# A nanobody interface on an Imm40 family immunity protein

The surface that this nanobody covers is built mainly from β-strands, with a helix along one side, and it mixes exposed aromatic and aliphatic side chains with polar groups. It belongs to the target, an Imm40 family immunity protein from Bacteroidales, of which the sequence below may be a single domain. All structures and outcomes described here are computational predictions, untested by experiment.

Target sequence: AYLQNRSFTKYHKSCPSKSETLRIAEEYYNSNIPILGGDVYFFNNGNIKPTYDNWYCNRNNSETSYEYVARSYQVACDYIKKYPDNANIFFSIVKGHIDE

Starting nanobody: QVQLQESGGGLVQAGGSLRLSCAASGRTSSIAIMAWFRQTPGKEREFVAAISWSGGVTLYADSVKGRLTISRGNAKNTVSLQMNVLKPDDTAVYYCAAMLRSFSGGFDYWGQGTQVTVSS

Predicted structure:
């Protein structure tokens, strides 16, 4: 399945880490690199703490690597966009490898 | 199971620049966040800057915003701290630290530190 229309992902002004992370996710997609998952953290007054909120996207046996890359990008974008806006949160996404 | 090694420290005059580097080895796929901290004798370690392992998301202590820049380094599995317009107050041992994904509540892996000395 292909990705949502990217014009709707551009304006997370109250949470700049969403915009930055979506840009990196798009770079991975354009480079044919799957996104294995990601984690959410708080940053406040020099303190970084995990929220323990996260997602993952494992490759299905029936997927080509191309199909997996596309789906993993969509899953990541959906999670990031749905996450509640907060100026003190940020994401760390995990890139994978292109199998064969 | 992550090892961290800092480099690039030294003596520099006020107003000068230095670039610190941190090389990570071992199970680097487990890293979520890399950070720089600094410490002067008799004081607690102070957060300086952090970067998501994927890059792109950077965080800074207010005291260093605009002067220090964290980035992924040119070499594989490295992080850099570009330090500009250095002041004597920036004199400290600078430590690279790693927070791993899942199960970790903090920075569990640390380098041995690199001395930065800023003379007037």
């Amino acid at each position: 399945a292909y990705l949502q229309n990217r014009s709707f992902t551009k304006y997370h002004k109250s949470c700049p880490s969403k915009s930055e992370t979506l840009r990196i996710a798009e770079e991975y997609y354009n480079s044919n690199i799957p996104i294995l998952g990601g984690d959410v953290y708080f940053f406040n007054n020099g303190n970084i703490k995990p929220t323990y909120d996260n997602w993952y996207c494992n490759r299905n046996n029936s997927e080509t690597s191309y199909e997996y890359v596309a789906r993993s990008y969509q899953v990541a974008c959906d999670y990031i966009k749905k996450y509640p806006d907060n100026a003190n949160i940020f994401f760390s996404i995990v890139k994978g490898h292109i199998d064969e | 199971q992550v090892q961290l090694q800092e480099s690039g420290g030294g003596l520099v005059q006020a107003g000068g620049s230095l670039r610190l580097s941190c090389a990570a080895s071992g199970r680097t796929s487990s890293i979520a966040i890399m950070a720089w901290f600094r410490q002067t004798p008799g004081k607690e370690r102070e957060f300086v800057a952090a970067i998501s392992w994927s890059g792109g998301v950077t965080l800074y202590a207010d005291s260093v915003k605009g002067r220090l820049t964290i980035s992924r380094g040119n070499a594989k599995n490295t992080v850099s701290l570009q330090m500009n317009v250095l002041k004597p107050d920036d004199t400290a041992v600078y430590y690279c630290a790693a927070m791993l994904r899942s199960f970790s509540g903090g920075f569990d892996y640390w380098g041995q530190g690199t001395q930065v000395t800023v003379s007037s």

Residues are numbered sequentially along each chain, without an antibody numbering scheme. In the starting complex, all three of the binder's complementarity-determining regions (CDRs) meet the target, as does framework residue Phe47. Mutations always refer to the binder. Each candidate is made from, and compared with, the baseline, which is the best design up to that point.

## The binder's loops over the target's strands

Under Ser52Thr + Ser102Arg, predicted affinity for the target goes up. In CDR2, Ser52 rests against target Ser92, and threonine keeps that contact while also reaching target Phe90, plausibly through its extra methyl group. Position 102 in CDR3 has no stable contact with either side chain, so threonine is the likelier contributor, although the two are not tested apart. Both mutations enter the baseline.

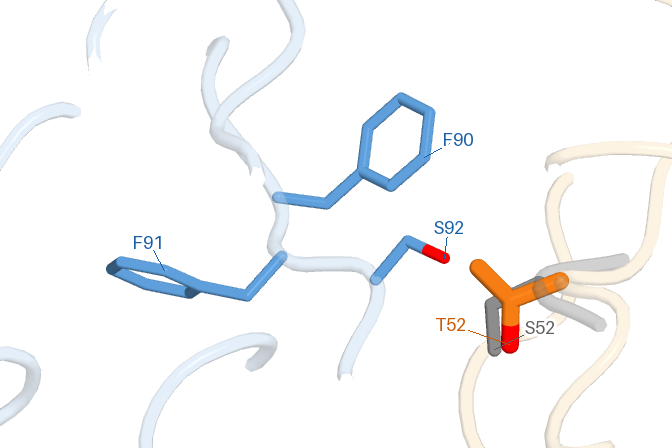
Ser52Thr beside target Phe90, Phe91 and Ser92, with the old side chain gray, the new one orange and target residues blue, as in every close-up. Throughout, dashed lines are the polar contacts of just the one model drawn; the text follows the consensus of the predictions, so the two can differ.

The predicted effect of Leu59Gly + Met99Val on binding is strongly unfavorable. In the baseline, Leu59 of CDR2 lies against target Phe43, Ile48 and Phe90, and Met99 of CDR3 against target Tyr41 and Ile48. The candidate cannot be placed reliably, but deleting one side chain and shortening the other probably leaves this hydrophobic patch poorly covered.

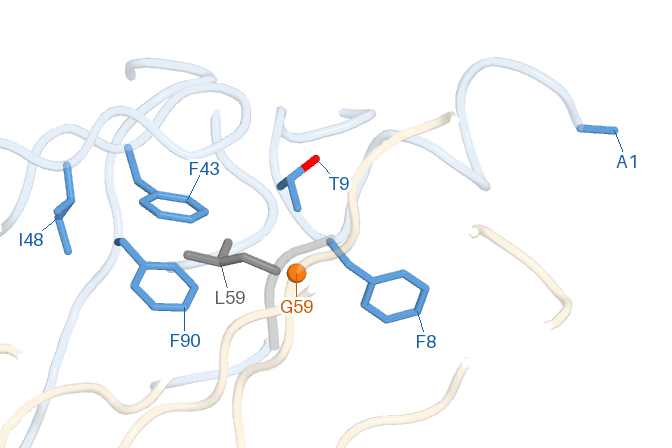
Leu59Gly near target Phe43, Ile48 and Phe90.

Modelling suggests that Thr52Ile + Phe107Tyr severely hinders recognition of the target. Again no dependable pose emerges. Isoleucine may crowd the space that threonine fills by target Phe90 and Ser92, or tyrosine may bring an unwelcome hydroxyl to the place where Phe107 of CDR3 meets target Ile48.

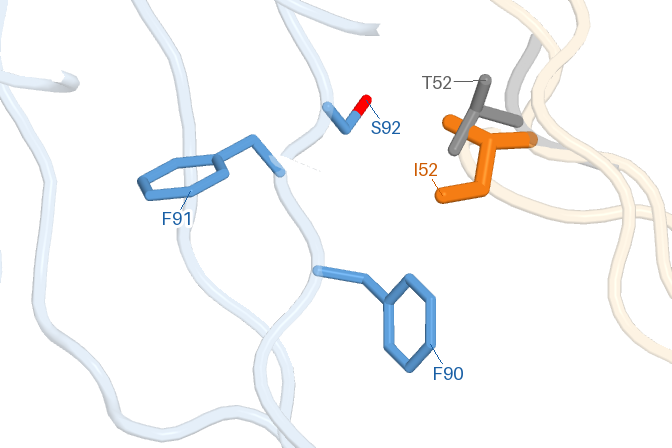
Thr52Ile near target Phe90, Phe91 and Ser92.

If Gly56Met + Phe107His is made in this binder, computed binding goes down sharply. Gly56 in CDR2 only grazes Glu20 and Ile24 of the target's helix, whereas methionine settles against Ile24. However, the more polar His107 loses hold of target Ile48, the binder shifts, and its Phe47 also leaves Ile48. The new helix contact appears to be poor compensation.

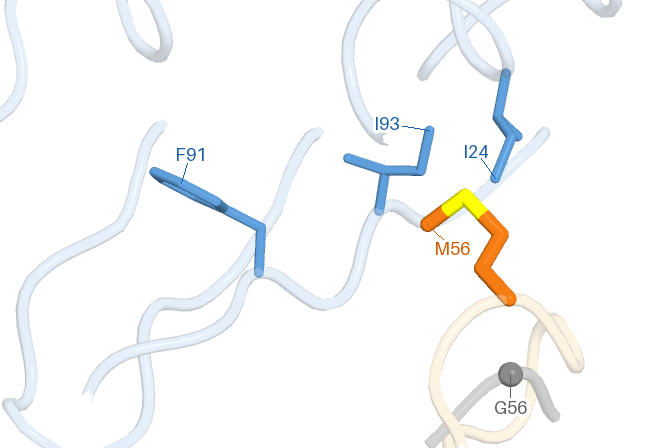
Gly56Met with target Ile24, Phe91 and Ile93.

With Ile33Arg + Arg101Asn applied, binding is expected to be greatly reduced. Ile33 of CDR1 normally sits among target Tyr41, Ile48 and Phe90, an awkward place for a charge. Arg101 of CDR3 forms a salt bridge with target Asp39 and leans on Val94, and asparagine is shorter and neutral. The candidate's pose is uncertain, and either mutation could be responsible.

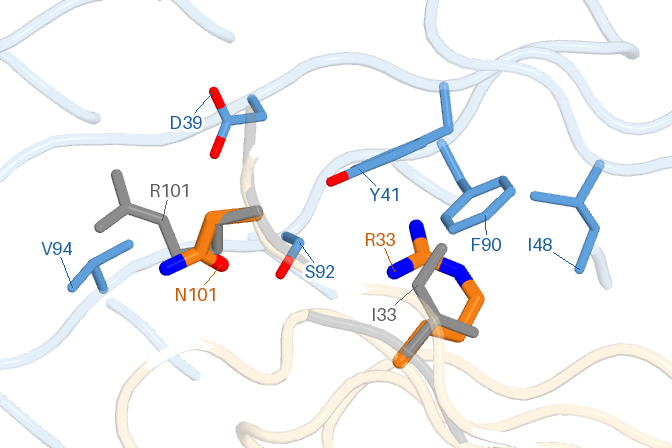
Ile33Arg + Arg101Asn, laid onto the baseline's pose, with target Asp39, Tyr41, Ile48, Phe90 and Val94.

## The helix edge and the patch around target Ile48

Under Gly56Leu + Thr58Phe, predicted affinity goes down steeply. Leucine reaches target Ile24, while the neighbouring CDR2 position 58, previously without a lasting contact, just brushes target Lys13. The binder moves, bringing its Val57 against target Pro16. As with methionine, a large residue at 56 accompanies a displaced pose, which suggests limited room beside the helix.

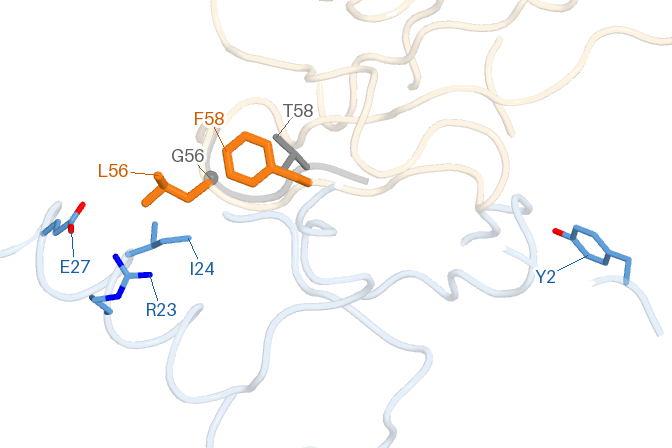
Gly56Leu + Thr58Phe with target Tyr2, Arg23, Ile24 and Glu27.

The computed effect of Ser104Lys + Phe107Asp is unfavorable. Position 104 in CDR3 stays peripheral, with serine skimming target Pro50 and Tyr52 and lysine only Tyr52. The clearer change is that Asp107 gives up the contact with target Ile48, as might be expected when a small carboxylate replaces an aromatic ring.

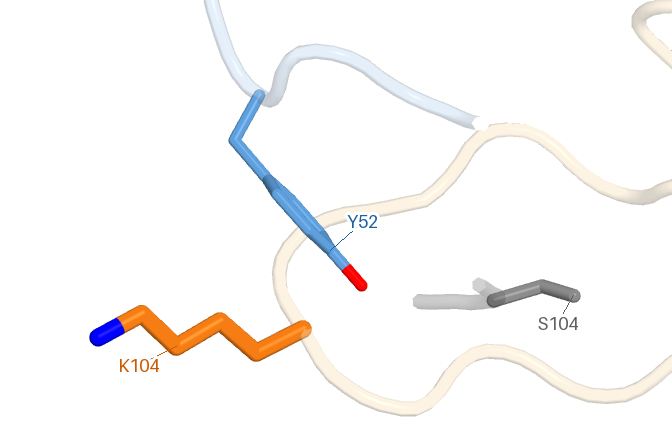
Ser104Lys near target Tyr52, with the old binder laid onto the new pose.

Modelling indicates that Ile33Val + Leu59Val greatly impairs recognition. Val33 still touches target Tyr41 and Phe90, and Val59 still touches target Phe43 and Phe90, but neither reaches Ile48. Each side chain is just one carbon smaller, so this patch seems to demand length as well as hydrophobic character.

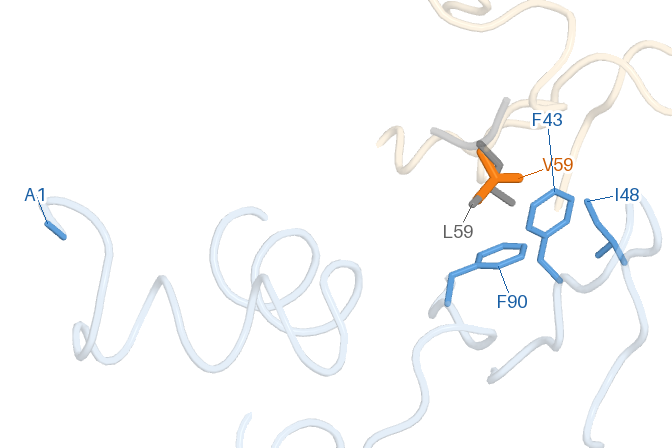
Leu59Val with target Phe43, Ile48 and Phe90.

If Ile33Val + Ser54Met is introduced, predicted binding falls a long way. Valine again shortens the side chain facing target Tyr41, Ile48 and Phe90, and methionine replaces a CDR2 serine that lies only loosely against target Tyr28 and Ile93. No trustworthy pose is found. Val33 is a suspect because it recurs, but methionine's share is unknown.

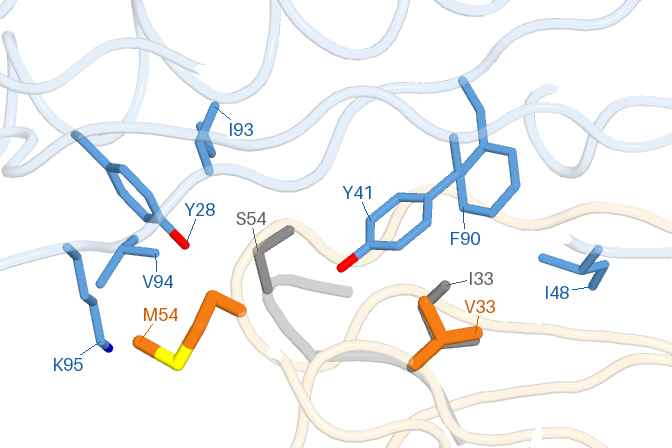
Ile33Val + Ser54Met with target Tyr28, Tyr41, Ile48, Phe90 and Ile93.

With Leu59Tyr + Phe107Asn applied, binding is expected to be much weaker. Both original side chains touch target Ile48, and the candidate has no well-defined placement. Tyrosine may be too bulky for leucine's site by target Phe43 and Phe90, while asparagine offers little nonpolar surface.

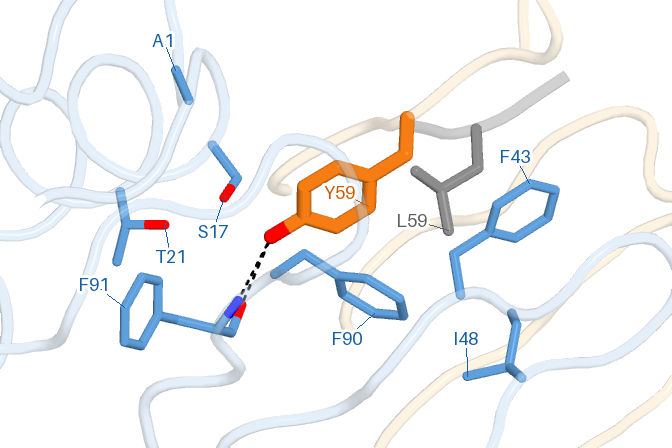
Leu59Tyr near target Phe43, Ile48 and Phe90.

## CDR2 between helix and strand

Under Ser54Asp + Val57Thr, predicted affinity rises. Where serine was only loosely engaged, Asp54 lies against target Ile93 and hydrogen-bonds to its backbone. Threonine, similar in shape to valine, keeps the contact with target Phe90 and adds a hydrogen bond to Ser17 in the target's helix. Both seem to add polar interactions without sacrificing packing, and the pair joins the baseline.

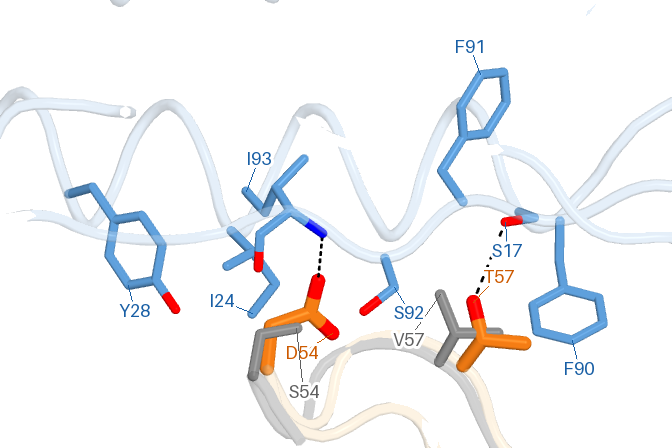
Ser54Asp + Val57Thr with target Ser17, Tyr28, Phe90 and Ile93.

The modelled effect of Gly56Val + Thr57Pro is highly unfavorable. Valine meets target Glu20 and Ile24 more fully than glycine does. Proline stays on target Phe90 but has no hydroxyl for Ser17, and binder Asp54 no longer nestles against target Ile93. Two conformationally restricted residues side by side may distort the loop.

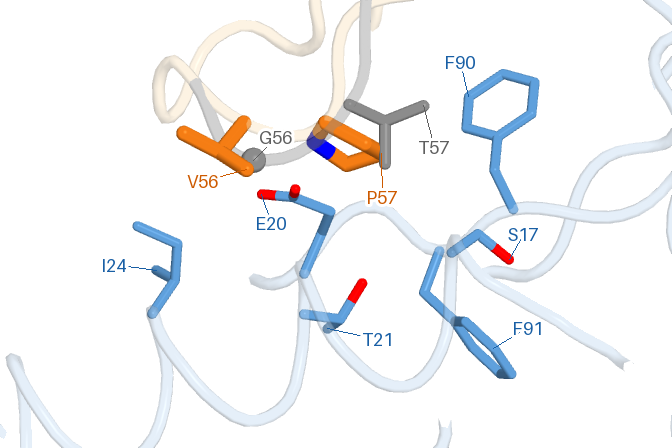
Gly56Val + Thr57Pro with target Ser17, Glu20, Ile24 and Phe90.

The model suggests that Ile33Phe + Thr57Phe badly hinders recognition. Phe33 retains target Tyr41 and Ile48 but loses Phe90. Phe57 spreads over target Pro16, Ser17, Glu20 and Phe90 at the cost of the hydrogen bond, and binder Thr52 parts from target Ser92. The rings may be wedging the surfaces apart even as one gains neighbours.

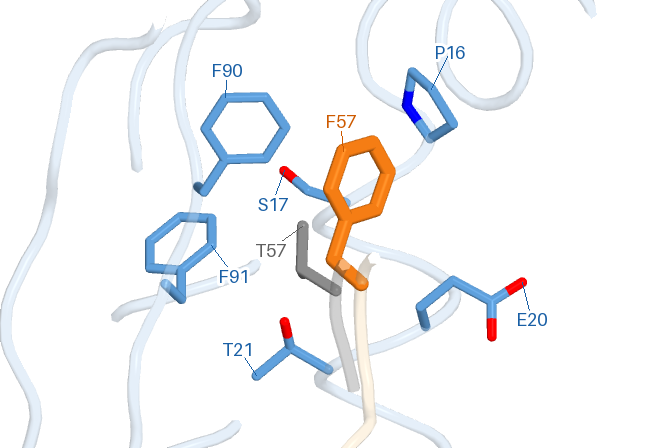
Thr57Phe with target Pro16, Ser17, Glu20 and Phe90.

## The CDR3 rim and the tip of CDR2

If Arg102Gln + Ser104Val is made, computed binding stays about where it is. Arg102 and Ser104 make only glancing contact with target Asn54 and Tyr52, respectively, and neither replacement engages the target consistently. This stretch of CDR3 appears to contribute little, and the baseline is kept.

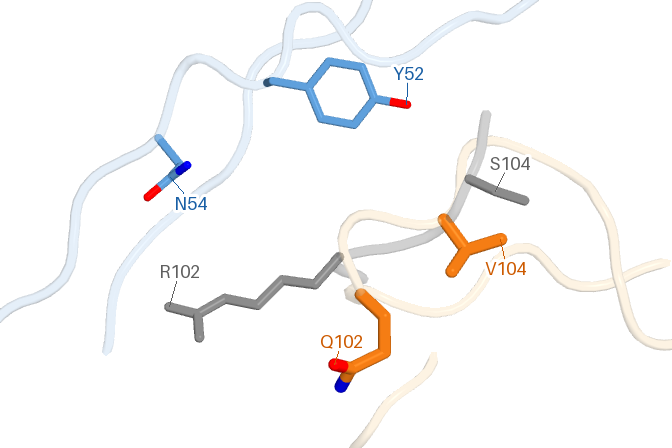
Arg102Gln + Ser104Val near target Tyr52 and Asn54.

With Asp54Gln + Phe103Arg applied, predicted binding is essentially maintained. Glutamine preserves the hydrogen bond to the backbone of target Ile93, adds another to that of Phe91, and lies against Ile24, Ser92 and Ile93. In CDR3, position 103 loses a faint contact with target Tyr52, while binder Arg101 gains hydrogen bonds to the backbone of target Gly38 and Trp55. These richer contacts do not explain the unchanged outcome, and neither mutation is adopted.

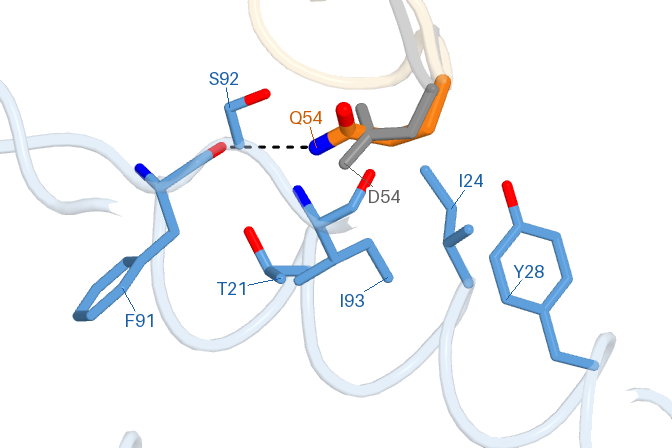
Asp54Gln with target Ile24, Phe91, Ser92 and Ile93.

Under Gly56Asp + Phe103Arg, modelled affinity declines. Arg103, like phenylalanine, only skims target Tyr52. Asp56 hardly meets target Glu20, and binder Asp54 loses both its hydrogen bond and its packing at target Ile93. Since Arg103 also appears in the preceding neutral pair, suspicion falls on the new carboxylate, which may repel target Glu20 or binder Asp54.

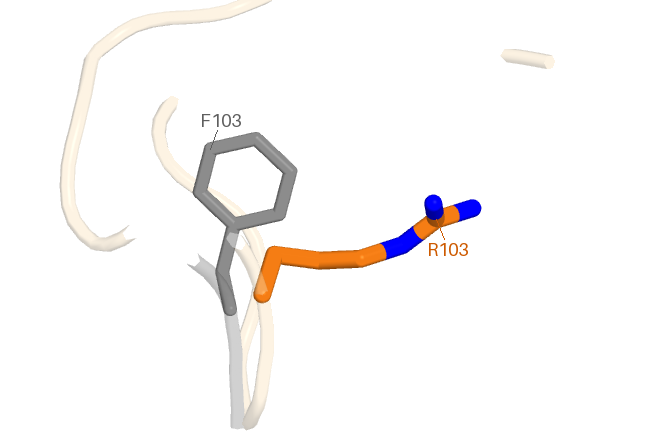
Phe103Arg, with no target residue close enough to be drawn.

## Around target Asp39 and Ser92

The predicted effect of Gly56Ala + Arg101His is favorable. Alanine turns glycine's marginal approach to target Glu20 and Ile24 into real packing. Valine reaches the same residues, but a lone methyl group may do so with less strain. His101 exchanges the salt bridge to target Asp39 for a hydrogen bond, keeps Val94 and adds Ser92. Their contributions cannot be separated, and both pass into the baseline, where binder Thr57 now hydrogen-bonds to target Glu20.

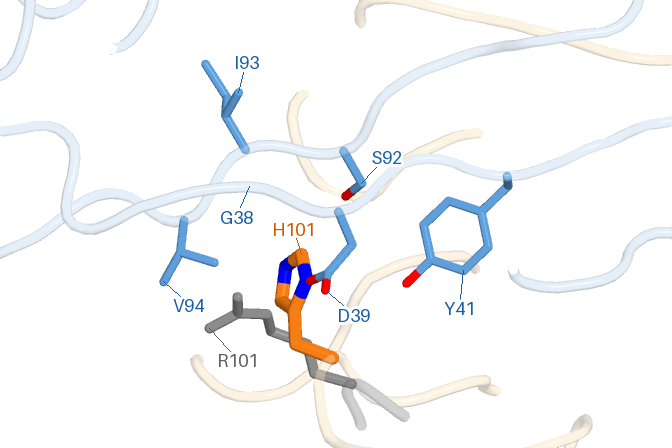
Arg101His with target Asp39, Ser92 and Val94.

Modelling suggests that Thr57Leu + His101Tyr seriously weakens recognition. Leucine touches target Ser17 and Phe90 but cannot hydrogen-bond to Glu20. Tyrosine lies against target Asp39 and Val94, without histidine's hydrogen bond or its contact with Ser92. At both sites, greater bulk seems a poor substitute for a well-placed polar group.

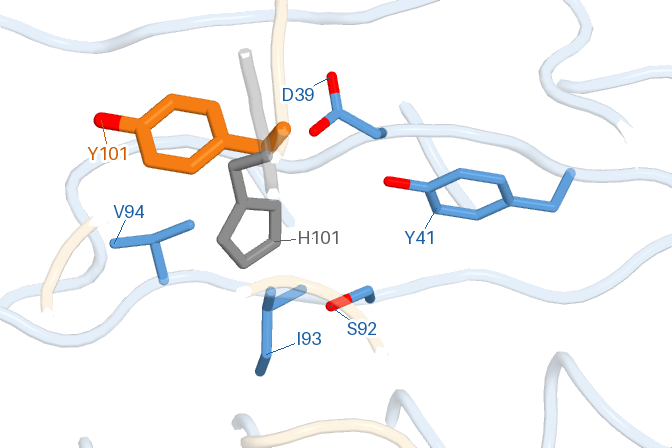
His101Tyr with target Asp39, Ser92 and Val94.

If Thr52Tyr + Ser104Tyr is introduced, predicted binding drops markedly. The candidate yields no credible pose. Ser104 merely borders target Pro50 and Tyr52, so the likelier difficulty is fitting a ring into threonine's place against target Phe90 and Ser92, consistent with the earlier isoleucine candidate.

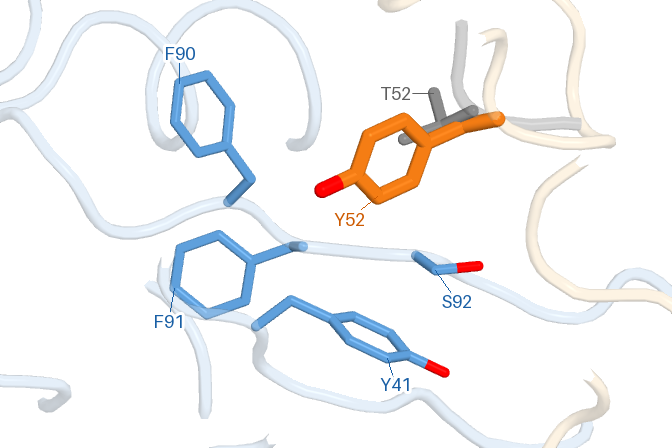
Thr52Tyr near target Tyr41, Phe90 and Ser92.

## The assembled interface

The best design overall carries Ser52Thr + Ser54Asp + Gly56Ala + Val57Thr + Arg101His + Ser102Arg. It is predicted to bind far better than the starting nanobody, and its interface is modelled with confidence.

Final nanobody: QVQLQESGGGLVQAGGSLRLSCAASGRTSSIAIMAWFRQTPGKEREFVAAITWDGATTLYADSVKGRLTISRGNAKNTVSLQMNVLKPDDTAVYYCAAMLHRFSGGFDYWGQGTQVTVSS

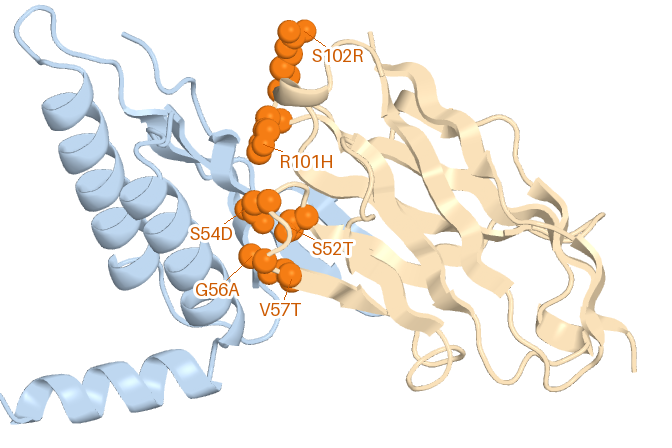
The whole final complex, with the target pale blue, the binder pale orange and the side chains that differ from the start as orange spheres.

Because mutations come in pairs, preferences at single positions remain inferences. The predictions favor an intact hydrophobic core, in which binder Ile33, Phe47, Leu59, Met99 and Phe107 all converge on target Ile48 and between them cover Tyr41, Phe43 and Phe90. Every candidate that shrinks, enlarges or adds polarity to this group fares worse. Binder Ala32 supports the core by touching target Tyr41 and making a backbone hydrogen bond to Ser92.

Around the core, the predictions favor compact side chains on the binder: threonine at 52 against target Phe90 and Ser92, alanine at 56 against the helix, and threonine at 57, which combines packing on Phe90 with a hydrogen bond to the helix. Position 54 suits a residue that can hydrogen-bond to the backbone of target Ile93, whether aspartate or, apparently, glutamine. Position 101 suits a donor to target Asp39 that also rests on Val94, with histidine in the best design. Positions 102 to 104 appear more permissive. Beyond disturbing the core, the changes to avoid are larger residues at 52, bulk or negative charge at 56, and loss of the hydrogen bonds made by 57 and 101.